# Shaping a minibinder against a CHP02436-containing protein

The target is a CHP02436-containing protein from Gemmatirosa kalamazoonensis, possibly a single domain of it. Its binding site is mostly helical, with some loop, and mixes charged side chains with nonpolar ones.

Target sequence: MAEGDSFRDLRVWQEAQMLARDVNRVVRAFPPTHADLADQMRRAARSVHANIAEGNGKSSRRDYVRLLYDSRASLQEVESDVEALRDTDLATAADVAQMHTRARHVGVLLNALIRSLKPPPNS

The binder has 67 residues, with two helices joined by a long loop.

Starting binder: MTERERQERAEARMAAFLEAYLERNPHLLMAPKPRKPGAPPSPSEQFDREIRYPLGRRPYEAAKRQR

Predicted complex (target, then binder):
């Protein structure tokens, strides 16, 4: 809890960092004709972990949860772009599978974190 | 139902299972700390070894070997 005191101790942040590294590795190999897509994917993946870190620094739980929802929206953008790559020659099937699996893991951890911060239905 | 749709449903079921597991075990939202020598595995390490990683491979490790 407070002794962890850093977003760096959150599993979801660590996985989101690794997702961003996977995305960066893959998109830097895109040809120049797809530089806009590469930039979009890079920014979306960065926003996933950046919003987690920013949210963790908020003084209120409500603001924290709001930033986590922003992170989830960025993650959905990454998932959509990764899915679209399946129908292209821009990335290998192995790279697409790796990014898909990592994004799924981030999503699980993110949803669980959000739920842990919301009050129970019968509080 | 296509093979892809079947895979997606299996992945969705797995995701829901893990989310529920983490909701019941919120301490697992924190990364494991380095364990002291001789200490038993922490709940976070046990989750990684027994629940998370057996249910999903780490594609990065496999792709790393294929470079």
């Amino acid at each position: 809890m407070a002794e962890g005191d850093s977003f760096r101790d959150l599993r979801v942040w660590q996985e989101a960092q690794m997702l961003a590294r996977d995305v960066n590795r893959v998109v830097r190999a895109f040809p120049p004709t797809h530089a806009d897509l590469a930039d979009q994917m890079r920014r979306a993946a960065r926003s996933v972990h950046a919003n987690i870190a920013e949210g963790n620094g908020k003084s209120s739980r409500r603001d924290y949860v709001r930033l986590l929802y922003d992170s989830r929206a960025s993650l959905q953008e990454v998932e959509s772009d990764v899915e679209a790559l399946r129908d292209t020659d821009l990335a290998t099937a192995a790279d697409v599978a790796q990014m898909h699996t990592r994004a799924r893991h981030v999503g699980v951890l993110l949803n669980a974190l959000i739920r842990s911060l919301k009050p129970p239905p019968n509080s | 139902m296509t093979e892809r749709e079947r895979q997606e449903r299996a992945e969705a079921r797995m995701a829901a299972f893990l989310e529920a597991y983490l909701e019941r075990n919120p301490h697992l939202l924190m990364a494991p700390k380095p364990r002291k020598p001789g200490a038993p595995p922490s709940p976070s390490e046990q989750f990684d070894r027994e629940i998370r990683y057996p249910l999903g491979r780490r594609p990065y490790e496999a792709a790393k070997r294929q470079r």

All structures and binding changes here come from a computer model's assessment of predicted interfaces, not from measurement. Each variant is built on, and compared with, the best design so far, called the template.

## G56D and A63F

Q: What do G56D and A63F do in the binder's second helix?

A: The variant ranks about the same, so the template stays. Neither original residue has a steady target contact. Asp56 now lies against target Thr101 and His105, hydrogen-bonding to the histidine, while Phe63 finds no lasting partner. Added contacts need not add up to a gain.

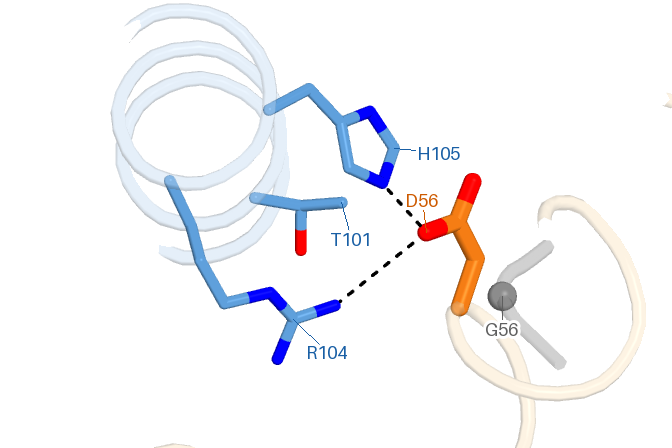
G56D beside target Thr101, Arg104 and His105, with the old side chain gray, the new one orange and target residues blue. Dashes in these pictures mark polar contacts in a single prediction; the discussion ignores those that don't recur across predictions.

## E19I and A31H

Q: How about E19I in the first helix, with A31H in the loop?

A: The pair ranks far worse, and the model cannot place the binder reliably. In the template, Glu19 touches target Val108, hydrogen-bonds to Asn111 and forms a salt bridge with Arg115, while Ala31 pairs backbone to backbone with target Asp9. Either mutation could be responsible.

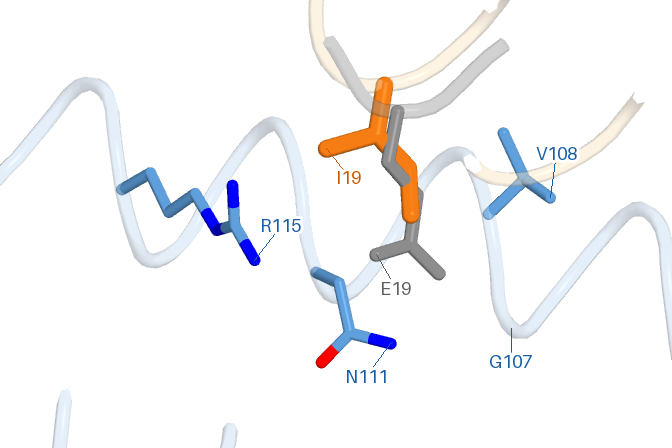
E19I with target Val108, Asn111 and Arg115.

## P59M

Q: What happens with P59M, within the second helix?

A: The modelled interface improves greatly, and this variant becomes the template. Pro59 has no steady target contact, whereas Met59 rests against target Arg104. Methionine can probably cover the nonpolar stem of that arginine, and removing proline may also regularize the helix. Elsewhere, binder Leu18 meets target Val108, and binder Arg52 meets target His105.

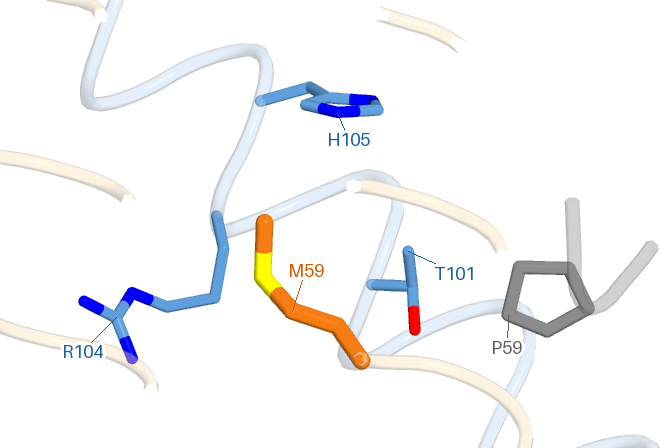
P59M with target Thr101, Arg104 and His105, the old binder laid onto the new pose.

## E11A and Y60M

Q: What follows from E11A and Y60M, one in each helix?

A: They are predicted to impair binding severely. Glu11 hydrogen-bonds to target His100 and forms a salt bridge with Arg104, which alanine only grazes. Met60 keeps the tyrosine's contacts with target Ala97 and Gln98 but loses Thr101. Binder Glu8 takes up a salt bridge with Arg104, apparently without compensating. The blame cannot be divided between the mutations.

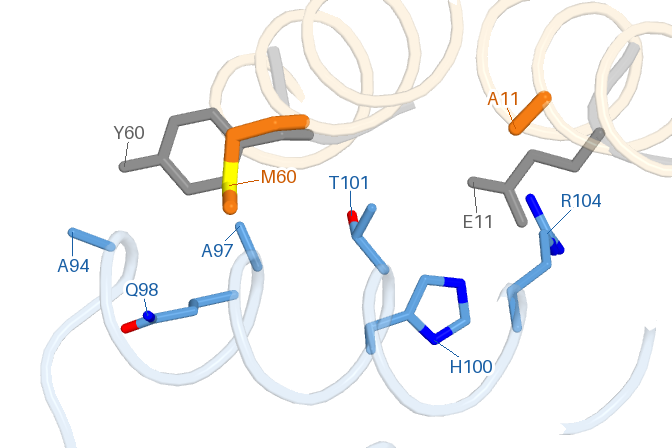
Y60M and E11A with target Ala97, Gln98, His100, Thr101 and Arg104.

## E19N and L28M

Q: How does the binder fare with E19N and the loop mutation L28M?

A: It ranks much worse. The shorter Asn19 gives up glutamate's hydrogen bond to target Asn111 and hardly reaches Val108. Met28 preserves leucine's backbone hydrogen bond to target Arg11. The visible local loss is at position 19, but a contribution from Met28 cannot be excluded.

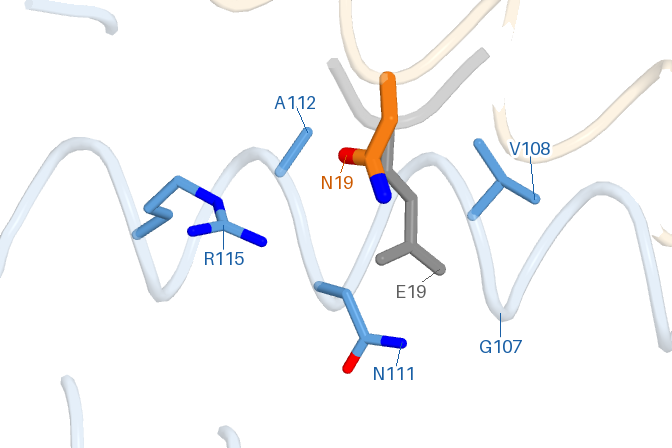
E19N with target Val108, Asn111 and Arg115.

## A15S

Q: Does A15S, in the first helix, make a difference?

A: The ranking is essentially unchanged, and the template stays. Alanine and serine both just brush target Arg104 and Val108, so the added hydroxyl seems to have little to do.

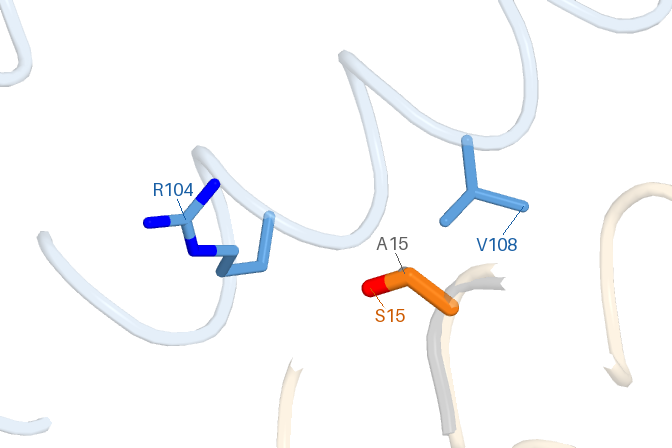
A15S with target Arg104 and Val108.

## M30R

Q: What does M30R do in the loop?

A: It is computed to be neutral and is not kept. Met30 lies against target Asp9 and Leu10. Arginine keeps Leu10, touches Asp5 and hydrogen-bonds to the backbone of Asp5 and Ser6, plausibly trading one set of contacts for an equivalent one.

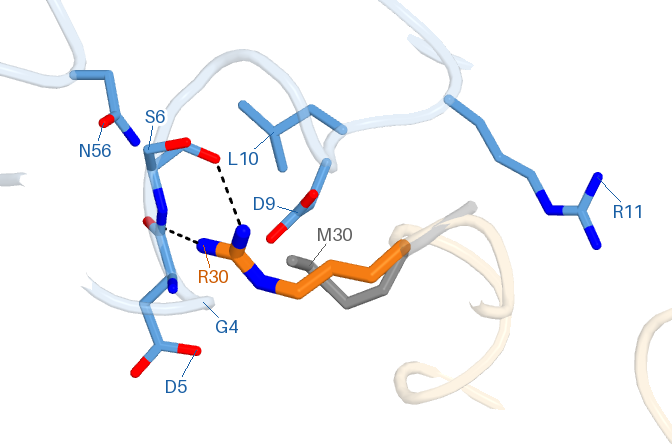
M30R with target Asp5, Ser6, Asp9 and Leu10.

## L29P

Q: And L29P, one position earlier?

A: This mutation is computed to be highly unfavorable, leaving no trustworthy pose. Leu29 pairs its backbone with that of target Arg11 and settles against Ala112 and Leu113. Proline lacks both an amide hydrogen and leucine's reach, so it probably undermines both roles.

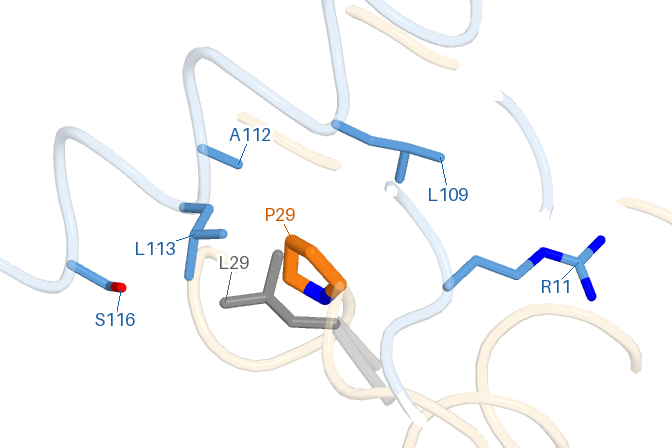
L29P with target Arg11, Ala112 and Leu113.

## G56D and A63F with Met59

Q: What do G56D and A63F do now that the template carries Met59?

A: The variant ranks better and becomes the template. Asp56 rests on target Thr101, which glycine only skims. Ala63 touches target Ala97, whereas Phe63 spreads across Arg86, Val96, Ala97 and His100, keeping the backbone hydrogen bond to Arg86. This pair was neutral before, so Met59 may position the helix to use it. Neither mutation can be credited alone.

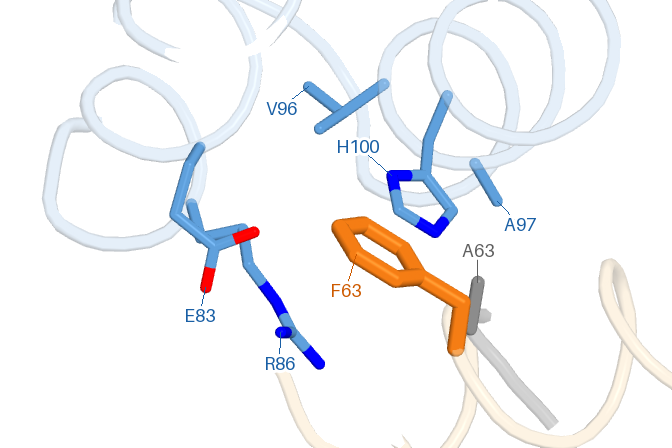
A63F with target Arg86, Val96, Ala97 and His100.

## A10L and M30R

Q: What if A10L, in the first helix, accompanies M30R?

A: The modelled interface deteriorates. Binder position 10 has no steady target contact either way. Arg30 keeps target Leu10, loses Asp9 and hydrogen-bonds to Ser6 and Arg11, while binder Met59 loses target His100 and Arg104. M30R alone was neutral, which casts suspicion on A10L, although the template has since changed.

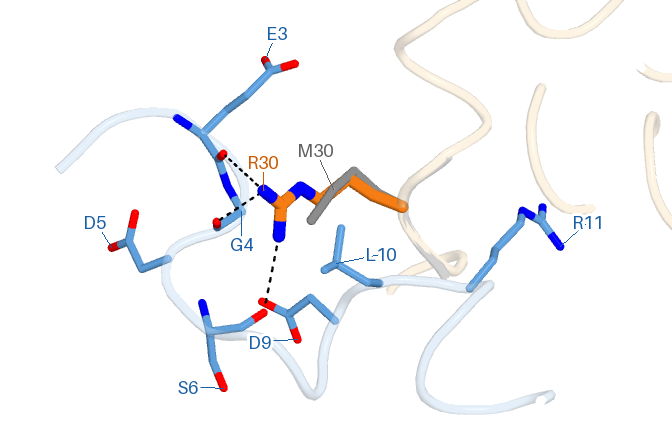
M30R with target Ser6, Asp9, Leu10 and Arg11.

## E19K

Q: What comes of reversing a charge with E19K?

A: The variant ranks far worse, with no dependable pose. Glu19 touches target Val108 and hydrogen-bonds to Asn111. Lysine brings a positive charge to a helix bearing target Arg104 and Arg115, so repulsion is a reasonable guess.

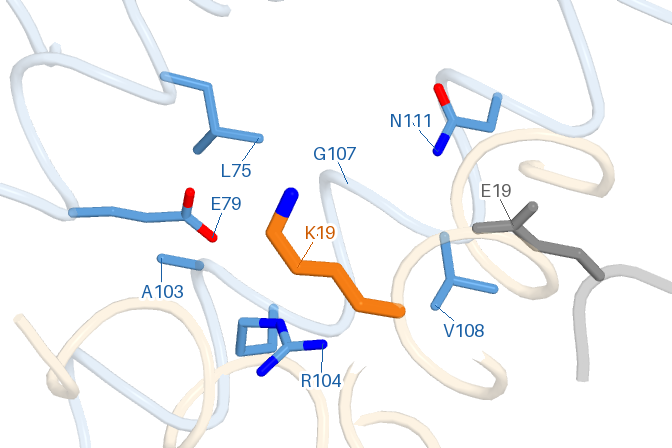
E19K with target Arg104, Val108 and Asn111, the variant laid onto the earlier design's pose.

## E23D and F47Q

Q: What results from E23D in the first helix and F47Q in the second?

A: Predicted binding is greatly impaired. Asp23 forms a salt bridge with target Arg115, which Glu23 scarcely touches. However, Gln47 loses phenylalanine's contact with target Arg11, binder Ser44 loses a hydrogen bond to that arginine, and the pose shifts. Weaker support around Arg11 is a plausible cause, though neither mutation is tested alone.

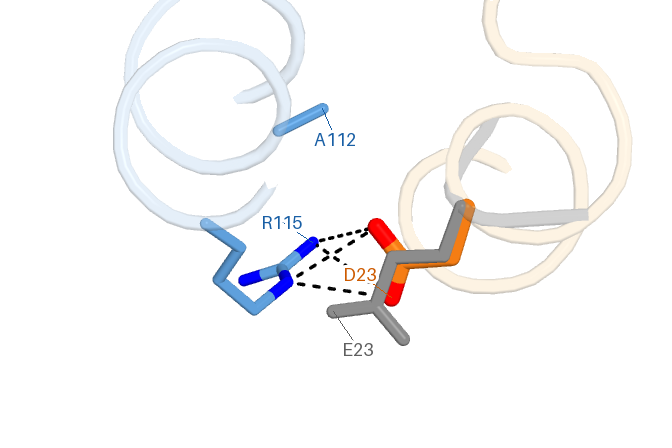
E23D with target Ala112 and Arg115.

## D56Q and F63N

Q: How do D56Q and F63N compare with the template?

A: They rank about level, and the template stands. Gln56 keeps target Thr101 and adds a hydrogen bond to His105. Asn63 loses the ring's contact with target Val96 but keeps Ala97 and His100 and adds a hydrogen bond to Arg86. Polar bonds may be offsetting the lost nonpolar contact.

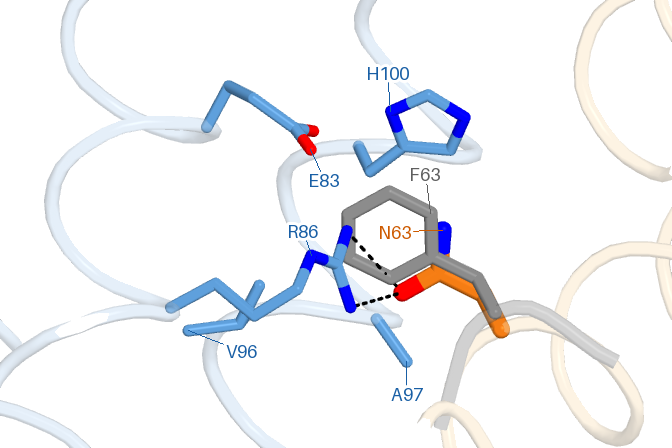
F63N with target Arg86, Val96, Ala97 and His100.

## E19V

Q: What is the effect of E19V?

A: Predicted binding hardly changes, so Glu19 stays. Valine loses the hydrogen bond to target Asn111 but sits against Val108 and Arg115. Neither that bond nor the negative charge is therefore essential. The contacts do not explain why the variant with the similar isoleucine fared so differently, though it also carried A31H and used another template.

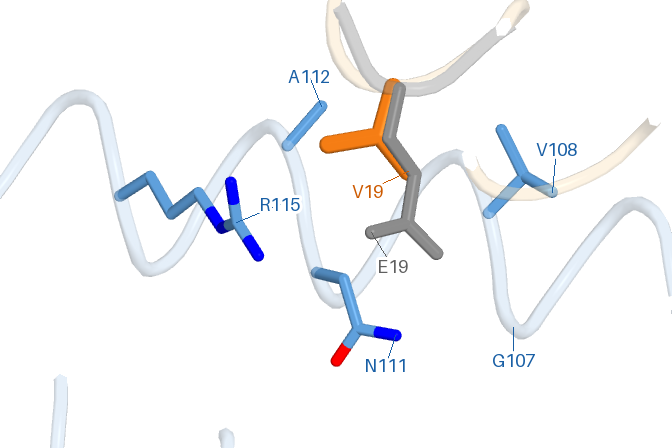
E19V with target Val108, Asn111 and Arg115.

## L28R

Q: What about L28R in the loop?

A: It is computed to be unfavorable. Both residues hydrogen-bond to target Arg11 through their backbone, but binder Ser44 loses a hydrogen bond to that arginine. An extra positive charge nearby may disturb the arrangement.

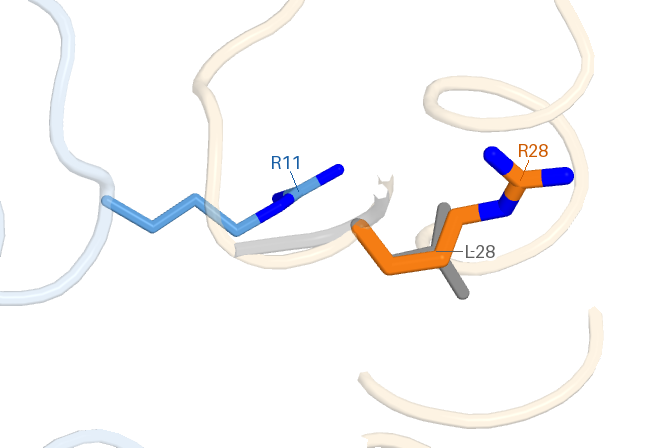
L28R with target Arg11.

## K64W and R67V

Q: What do K64W and R67V do at the binder's C-terminal end?

A: Together they rank worse. Lys64 lies along target Ala93, Ala94 and Ala97, and Arg67 hydrogen-bonds to the backbone of target Arg86, Thr88, Ala91 and Thr92. Both replacements touch only Ala93. Valine has no side-chain donor for those bonds, and rigid tryptophan may fit the shallow surface poorly.

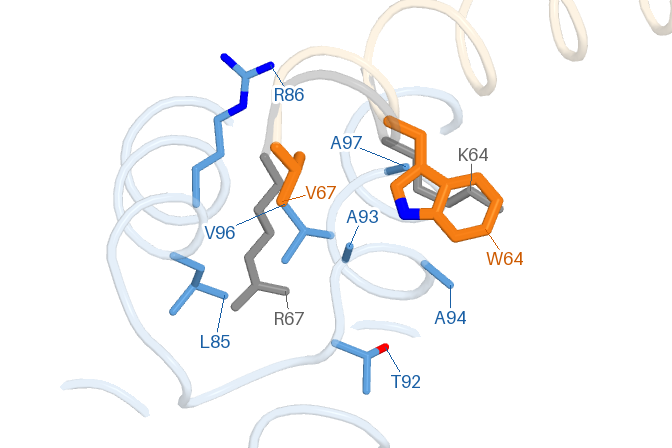
R67V and K64W with target Arg86, Thr92, Ala93, Ala94 and Ala97.

## L18T

Q: How does L18T, in the first helix, turn out?

A: The modelled interface deteriorates sharply. Leu18 only grazes target His105 and Val108, and threonine actually makes firmer contact with Val108, so local contacts do not explain the result. Binder Arg4 loses target Arg86 and Asp87, perhaps because a residue less suited to helices alters how this one sits.

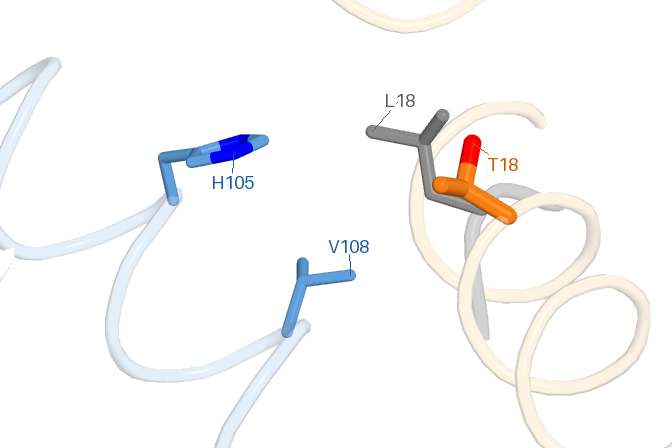
L18T with target His105 and Val108.

## L28G and R67Q

Q: What happens when L28G is paired with R67Q?

A: The pair is predicted to impair binding. Gly28 keeps the backbone hydrogen bond to target Arg11, though it may loosen the loop. Gln67 touches target Arg86, Ala93 and Val96 but makes none of arginine's hydrogen bonds to the target backbone. Either change could contribute.

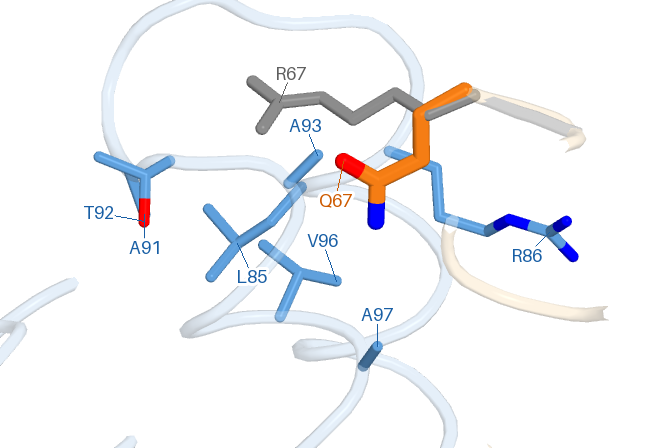
R67Q with target Arg86, Ala91, Thr92, Ala93 and Val96.

## R52G

Q: What does R52G do in the second helix?

A: It ranks far worse, and the pose shifts. Arg52 forms a salt bridge with target Glu15 and both touches and hydrogen-bonds to His105; glycine makes no steady contact. Those interactions seem to outweigh the arginine's closeness to the like charges of target Arg11 and Arg102. Glycine may also weaken the helix.

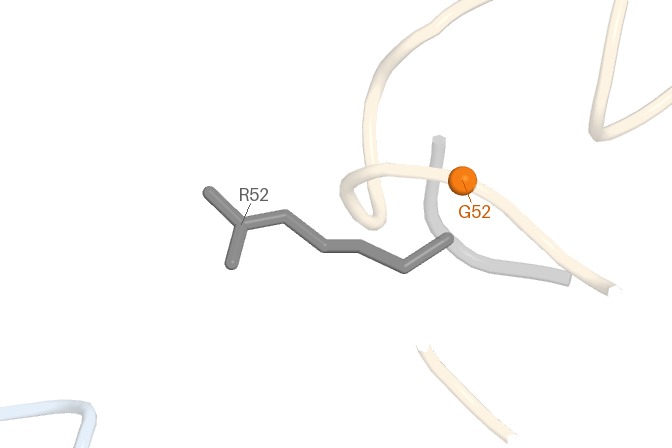
R52G, with the old binder laid onto the new pose and no target residue close enough to be drawn.

## What the target wants

The best design carries P59M, G56D and A63F. It ranks far better than the start, and its interface is predicted with confidence.

Final binder: MTERERQERAEARMAAFLEAYLERNPHLLMAPKPRKPGAPPSPSEQFDREIRYPLDRRMYEAFKRQR

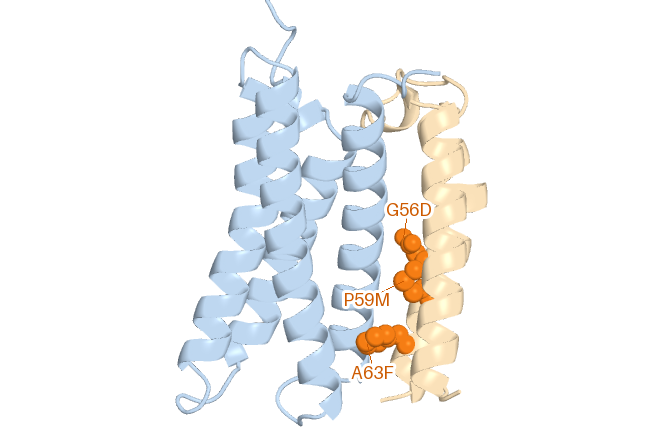
The whole final complex, with the target pale blue, the binder pale orange and side chains that differ from the start as orange spheres.

The predictions favor a second helix that lies along the target from Ala93 to His105. Binder Met59, a flexible nonpolar side chain against target His100, Thr101 and Arg104, gives the clearest gain. With it present, binder positions 56 and 63 do well as either aspartate and phenylalanine or glutamine and asparagine. Binder Arg52 is favored for reaching target Glu15 and His105.

Around target Arg11, the model favors binder Leu28 and Leu29, with their backbone hydrogen bonds, and keeps Asp48 as a salt-bridge partner. On the binder's first helix, it prefers leucine at 18 and accepts glutamate or valine at 19. Paired mutations suggest, less firmly, retaining binder Glu11 for target His100 and Arg104, aromatic Phe47 and Tyr60, Lys64 along the target's alanines, and Arg67 for bonding to its backbone.

The predictions disfavor positive charge at binder positions 19 and 28, proline at 29 or 59, threonine at 18 and glycine at 52.